# Tuning a nanobody against a UPF0102 protein

The target is SAMN04488071_0292, a UPF0102 family protein from Alphaproteobacteria. The site combines one face of a helix with nearby strands and loops, mixing hydrophobic and charged side chains.

Target sequence: MTGARQQAEARGRKAEAFAAWFLRLKGYSILEERYRSPYGEIDLVARKGKLIAFVEVKSRKTDRDARESVTFRQRSRIEKAALDWLARHKEMNASVRFDVIAIVPGGLPSHIKDAWRPEG

Starting nanobody (VHH) sequence: EVQLVESGGGVVQPGGSLRLSCAASGFTLGEYQMYWYRQAAGIERELIAYITSGGDTNYVDSVKGRFTISRDNSENTMYLQMNSLRAEDTGLYYCARFYFVYSPRRNTYKVSYHWGQGTLVTVSS

Here is the predicted structure of the unmutated complex.
Amino acid sequence: MTGARQQAEARGRKAEAFAAWFLRLKGYSILEERYRSPYGEIDLVARKGKLIAFVEVKSRKTDRDARESVTFRQRSRIEKAALDWLARHKEMNASVRFDVIAIVPGGLPSHIKDAWRPEG
Amino acid sequence: EVQLVESGGGVVQPGGSLRLSCAASGFTLGEYQMYWYRQAAGIERELIAYITSGGDTNYVDSVKGRFTISRDNSENTMYLQMNSLRAEDTGLYYCARFYFVYSPRRNTYKVSYHWGQGTLVTVSS
């Protein structure tokens, strides 16, 4: 299991790096990679203009599968981690959005903007 | 309705201590990330500390080691124990709860605030 776990971790890091590269091409600045908070981890924190996007990266066969793989519990953890990040970085006045980037083998990333509404 | 009421402020000598309270109503305080801010005259409110729903705490460097957040869920109240107070700690102290509000114009969200009224802390000789 250690070798399989290490390979899975390496694939996750490659997908996140690819997503970060793709976002930079779309004009985003990457502020965080694997931001850790008491509530959990955010894969990417990216900025474009006044917008701060909190991005979950998923490796799935289709965009639909990627969207559906972000569970309610995972969304709740990301939302709380986002509030933690905003407070620490004095960005409480920013416009924010919660996105998914789907990484499909052999294809270009798909950027699913506003993938879910935060609880509120 | 959500309400936050701060208390426990007062006048204290440098090196002294105060304990502030933040009494919450209209929600269960322990289920939310809660914040302490302060505001000196002529300055924007600054974050000083927060506590997560799981009980983890975070402090800005200027108060780390001197201030401690705690809470009592049976009283729905958060506390800020302030030790080794300095003149620079003088200000109006607020507790806060933040949440997301949908902004339909751009399909984005804004953080919004529930603030208390504040409690004044004066550190002077």

Nothing here has been assayed: all structures and effects on binding are a model's predictions. Residues are numbered sequentially along each chain, not by an antibody scheme. Each design mutates the running best, initially the starting nanobody, and every mutation is in the binder.

## 1. What does Ser53Thr do in CDR2?

It is predicted to leave binding about the same. Ser53 has a backbone hydrogen bond with target Tyr39, whereas the branched threonine only grazes target Tyr39 and Lys80. That bond seems to matter little, and the starting design remains the running best.

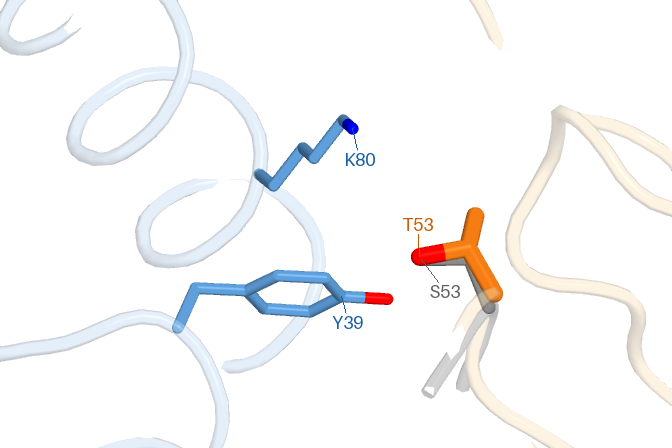
Ser53Thr near target Tyr39 and Lys80, with the old side chain gray, the new one orange and target residues blue. Dashes in these pictures mark polar contacts in a single prediction; only those that persist from model to model count as bonds in the text.

## 2. How does Ser53His compare?

The predicted effect is neutral. Histidine finds no lasting contact to replace the bond with target Tyr39, and binder Tyr50 loses its hydrogen bond to target Asp84. Water may compensate for such lost polar contacts. Serine stays.

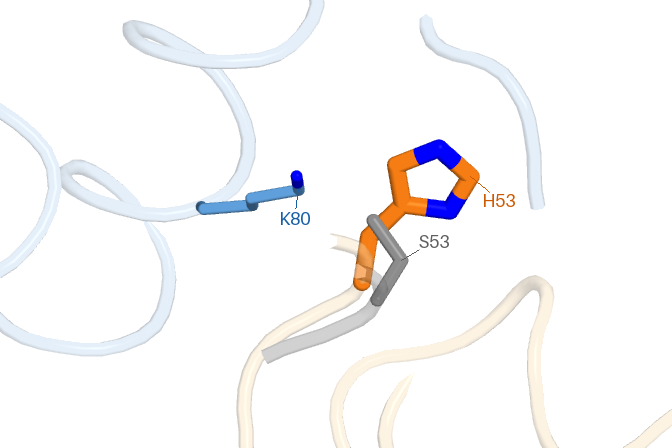
Ser53His near target Lys80, with the old binder laid onto the new pose.

## 3. What happens when Asp56Lys reverses a CDR2 charge?

Predicted binding hardly moves. Asp56 rests against target Pro38, while lysine settles on no partner. Neither that contact nor the sign of the charge appears important here, and aspartate is retained.

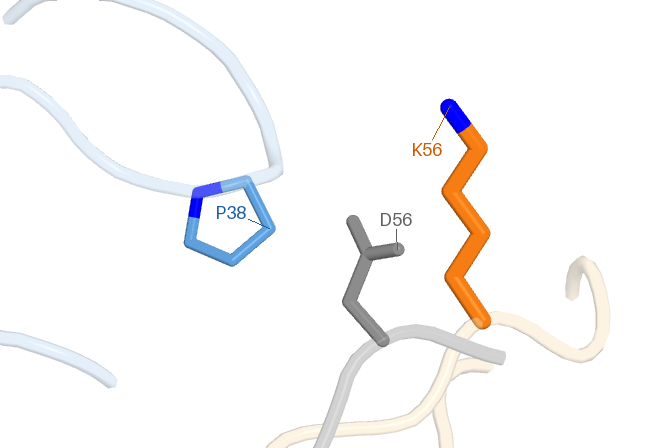
Asp56Lys beside target Pro38.

## 4. What does an aromatic ring do in Ser53Phe?

This design is predicted to bind about as well as the running best. The bond with target Tyr39 gives way to packing against target Lys80, and binder Tyr99 now meets target Gly120. The gains may simply offset the loss, and the mutation is set aside.

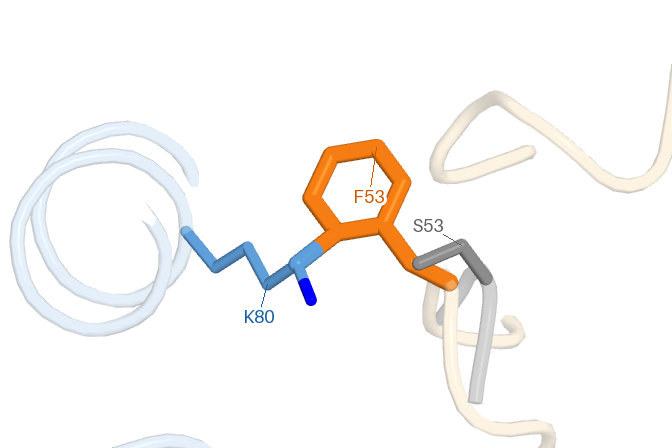
Ser53Phe near target Lys80, with the old binder superimposed on the new pose.

## 5. How does CDR3 respond to Thr108Leu?

The mutation is predicted to weaken binding and is dropped. Thr108 only brushes target Leu51, Ser95 and Val96. With leucine, the complex cannot be modelled reliably, so contacts offer no explanation. A larger side chain without a hydroxyl may suit this part of the loop poorly.

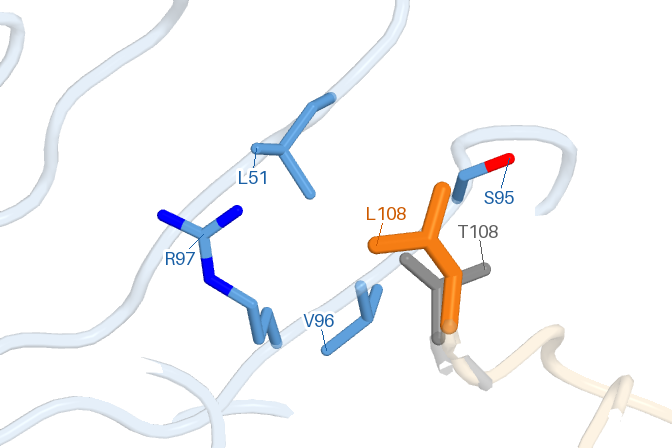
Thr108Leu with target Leu51, Ser95, Val96 and Arg97.

## 6. What follows from shrinking a CDR3 side chain with Phe100Val?

The predicted effect is negative. Phe100 lies against a hydrophobic patch formed by target Leu83, Leu86, Val96, Phe98 and Pro118. The valine design has no trustworthy placement on the target, but its short side chain plausibly cannot reach far enough into this patch. The running best is unchanged.

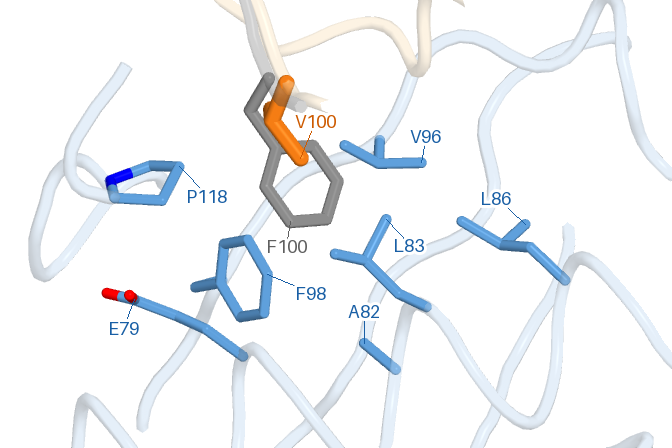
Phe100Val among target Leu83, Leu86, Val96, Phe98 and Pro118.

## 7. What does Phe98Pro do near the start of CDR3?

It is predicted to strengthen binding greatly, and this design becomes the running best. Binder Phe98 leans on target Met92, whereas proline sits against target Leu83. Elsewhere, binder Tyr109 gains a hydrogen bond to target Arg117, and binder Tyr113 loses one to target Asn93.

These modest exchanges hardly explain so large an effect. Proline's ring restricts the backbone, so one possibility is that it holds CDR3 in a shape that suits the target.

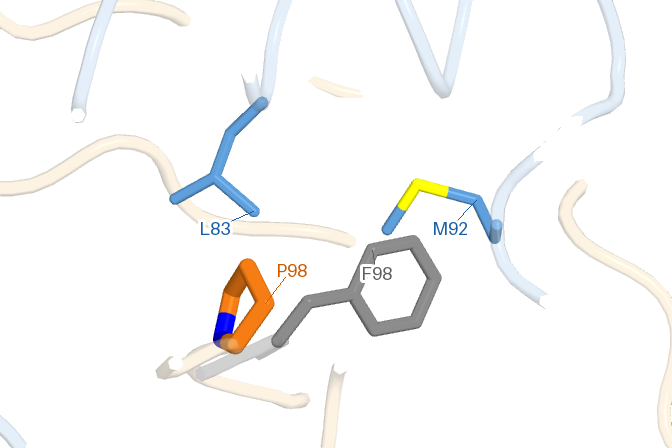
Binder Phe98Pro beside target Leu83 and Met92.

## 8. How does Tyr113Leu fare at the other end of CDR3?

Binding is predicted to stay much the same. Tyr113 touches target Met92, while leucine has no persistent contact. Binder Tyr35, Thr52 and Lys110 also lose their packing with target Ala87, Pro38 and Ser95, respectively. These contacts appear dispensable in this setting, but with nothing gained, tyrosine stays.

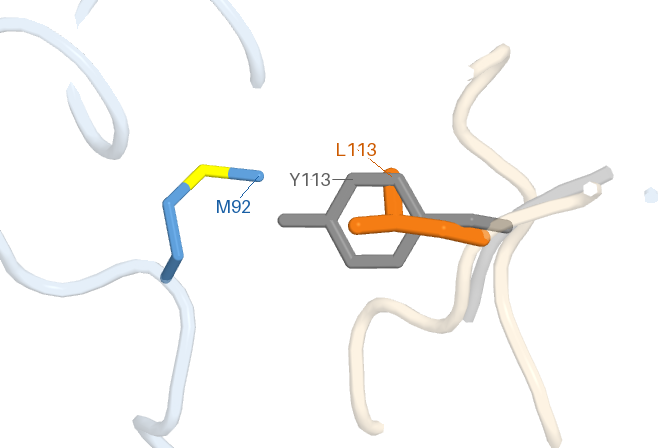
Tyr113Leu near target Met92.

## 9. What does a flexible side chain do in Pro98Met?

The design is predicted to bind worse. Methionine keeps proline's contact with target Leu83 and adds target Met92, although binder Tyr35 loses target Ala87. Touching more residues from this position brings no advantage, which fits the idea that proline acts through loop shape. Proline is kept.

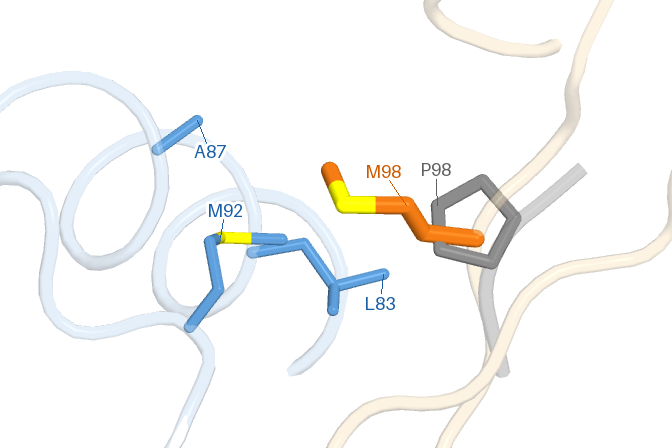
Pro98Met with target Leu83, Ala87 and Met92.

## 10. What happens when Arg97Asn removes a CDR3 charge?

No real change in binding is predicted. Binder Arg97 only skims target Gly120, and asparagine holds no contact. Binder Phe100 picks up target Ala82, while binder Tyr109 trades its hydrogen bond to target Arg117 for packing against target Phe98. The exchanges seem to balance, and arginine remains.

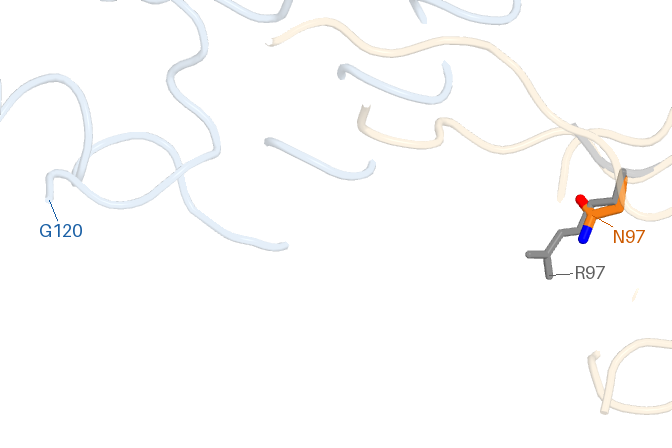
Binder Arg97Asn near target Gly120.

## 11. How does the aliphatic side chain of Phe100Leu perform?

The predicted effect is positive, and the running best now carries Phe98Pro + Phe100Leu. Leucine keeps the ring's contacts with target Glu79, Leu83 and Phe98 but gives up target Leu86, Val96 and Pro118.

The surrounding contacts shift too. Binder Tyr102 now packs against target Asp114 and hydrogen-bonds to it, binder Tyr109 leaves target Arg117 for target Phe98, and binder Pro98 eases away from target Leu83. Leucine, longer than valine yet smaller than phenylalanine, may reach the hydrophobic patch while letting the loop settle around it.

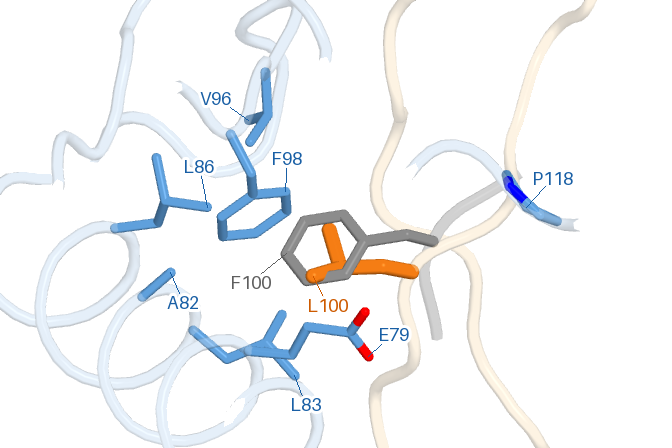
Phe100Leu among target Glu79, Leu83, Leu86, Val96, Phe98 and Pro118.

## 12. What does Leu100Tyr do at the same position?

It is predicted to weaken binding, so leucine stays. Tyrosine retains leucine's partners, adds target Val96 and Pro118, and hydrogen-bonds to the backbone of target Glu79. Binder Tyr50 gains a hydrogen bond to target Asp84, binder Thr52 meets target Tyr39, and binder Gln33 swaps its backbone bond with that tyrosine for another hydrogen bond.

However, binder Tyr102 loses its bond to target Asp114, and binder Tyr32 comes off target Lys80. A bulky ring may disturb the arrangement that leucine allows.

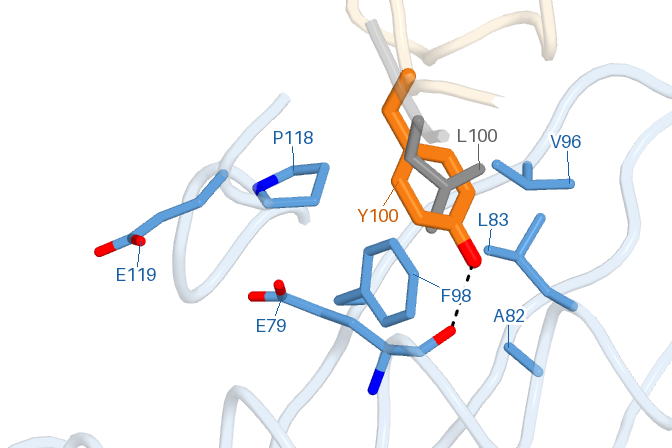
Leu100Tyr among target Glu79, Leu83, Val96, Phe98 and Pro118.

## 13. What happens when Ser53Gly removes a side chain?

The predicted effect is neutral. Glycine loses serine's packing against target Tyr39 but preserves the backbone hydrogen bond, which needs no side chain at this position. Together with threonine, histidine and phenylalanine, it points to a tolerant spot. Serine is carried forward.

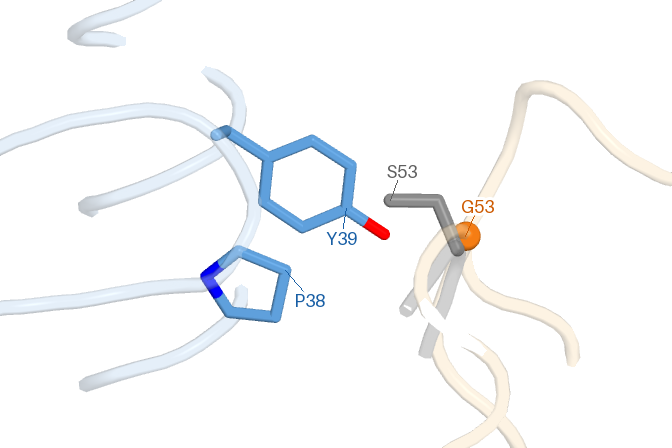
Ser53Gly beside target Pro38 and Tyr39.

## 14. How does the polar side chain of Pro98Gln fare?

This design is predicted to bind far worse and is discarded. Proline by now only grazes target Leu83 and Met92, while glutamine packs against that leucine. Binder Leu100 shifts from target Glu79 to Pro118, and binder Tyr102 moves its hydrogen bond from target Asp114 to Arg117. Binder Tyr109 also meets that arginine, and binder Gln33 loses its backbone bond with target Tyr39.

These scattered changes suggest a loop that sits differently without proline. Placing an amide against a hydrophobic surface may add to the cost.

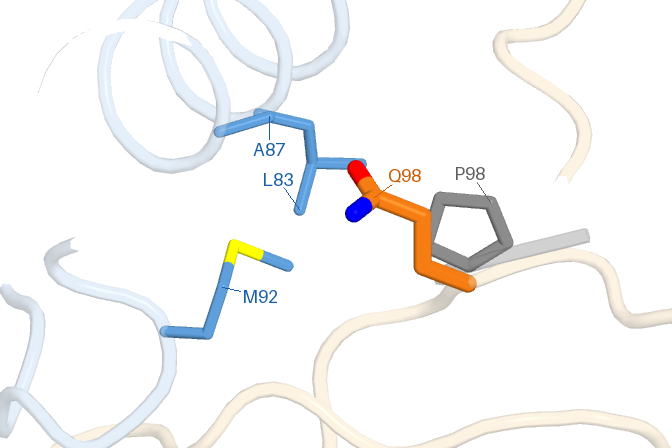
Pro98Gln with target Leu83, Ala87 and Met92.

## 15. What does Gln33Val do in CDR1?

It is predicted to strengthen binding and joins the running best. Glutamine has a backbone hydrogen bond with target Tyr39, whereas valine nestles against Leu83, Asp84 and Ala87 on the target helix. A compact, nonpolar side chain probably suits that leucine and alanine surface.

Binder Glu31 also gains packing against target Tyr39 and Lys80. Binder Ser53 switches its backbone bond from target Tyr39 to Asp84, and binder Tyr113 leaves target Met92.

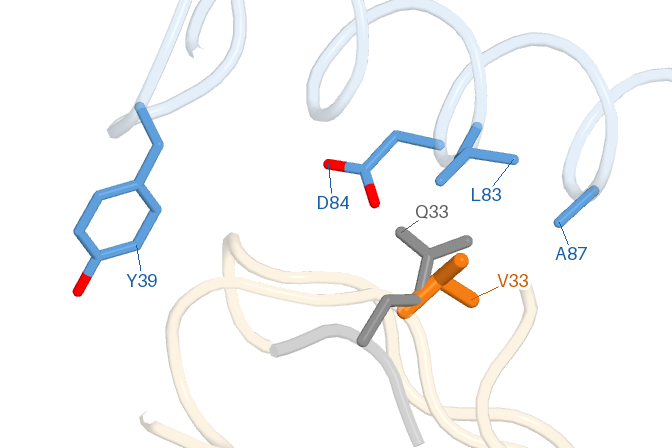
Gln33Val with target Tyr39, Leu83, Asp84 and Ala87.

## 16. What comes of adding a CDR1 side chain with Gly30Met?

Predicted binding is essentially unchanged. Methionine, like glycine, makes only glancing contact with target Tyr39, so its bulk seems to go unused. Binder Tyr109 gains target Pro118, while binder Val33 loses target Ala87. Glycine stays.

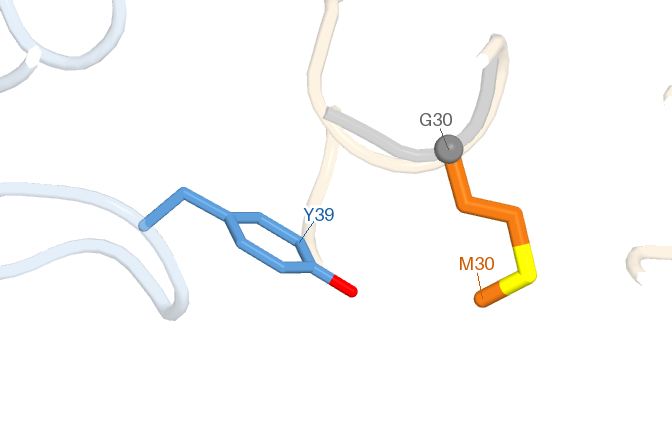
Gly30Met near target Tyr39.

## 17. How does CDR2 respond to Asp56Trp?

The design is predicted to bind about equally well. In the running best, Asp56 packs against target Arg88 and forms a salt bridge with it. Tryptophan keeps only the packing, and binder Tyr35 gains target Met92. A broad ring against arginine may make up for the lost charge pair. Aspartate is retained.

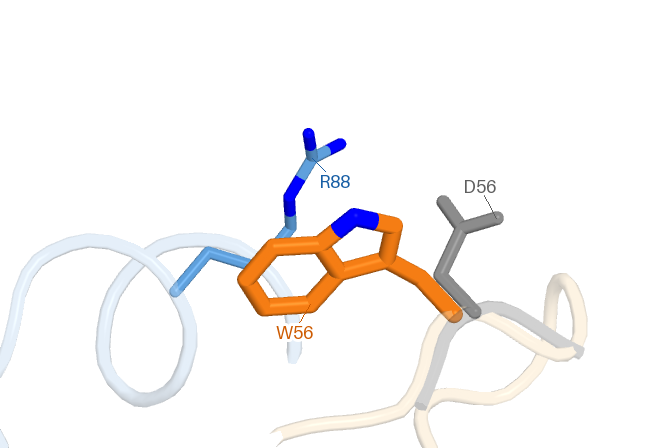
Asp56Trp beside target Arg88.

## 18. What does a negative charge in CDR1 do in Tyr32Glu?

The mutation is predicted to weaken binding and is not kept. Tyr32 lies against target Lys80, while glutamate scarcely reaches that lysine or target Tyr39. Binder Glu31 loses its packing with both, and binder Val33 loses target Leu83. A new backbone bond from binder Val33 to target Tyr39, and contact between binder Tyr35 and target Met92, do not compensate.

The ring probably fits against the lysine's hydrocarbon stem, whereas a second acid beside binder Glu31 may unsettle the loop.

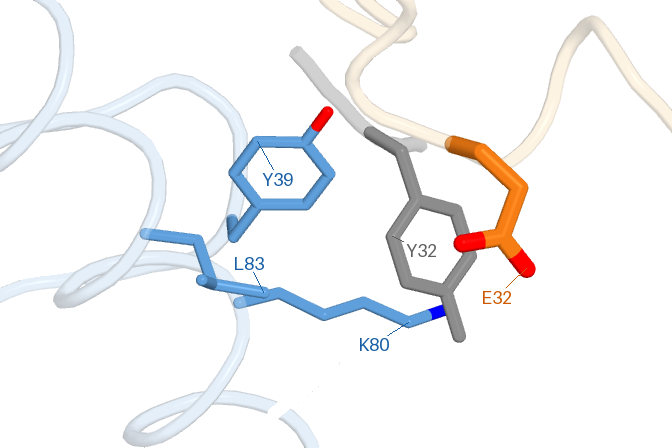
Tyr32Glu with target Tyr39, Lys80 and Leu83.

## What does this target want from a binder?

The best design overall is Gln33Val + Phe98Pro + Phe100Leu. It is predicted to bind far better than the start, and its interface is modelled with confidence.

Final sequence: EVQLVESGGGVVQPGGSLRLSCAASGFTLGEYVMYWYRQAAGIERELIAYITSGGDTNYVDSVKGRFTISRDNSENTMYLQMNSLRAEDTGLYYCARPYLVYSPRRNTYKVSYHWGQGTLVTVSS

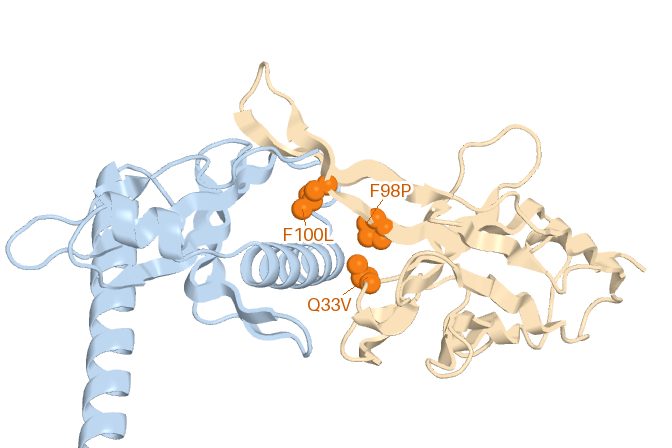
The whole final complex, with the target pale blue, the binder pale orange and side chains that differ from the start as orange spheres.

The predictions favor compact, nonpolar side chains around target Leu83: valine at binder position 33, proline at 98 and leucine at 100. Proline probably serves mainly to shape CDR3, while leucine also reaches target Glu79 and Phe98.

Around this center, the predictions favor keeping binder Tyr32 against target Lys80, which also forms a salt bridge with binder Glu31. In CDR3, binder Tyr102 hydrogen-bonds to target Asp114, and binder Tyr109 pairs backbone to backbone with target Val96. Binder Lys110 bonds to the backbone of target Asn93, and binder Val111 covers target Met92. Of these binder residues only Tyr32 is tested by mutation, so the roles of the others rest on the modelled structure.

Binder positions 30, 53, 56, 97 and 113 tolerate the substitutions tried, without predicted gain. The predictions argue against replacing binder Pro98, putting valine or an aromatic ring at 100, or introducing leucine at 108 or glutamate at 32. They favor side chains that fit the site, which are not always those that touch the most of it.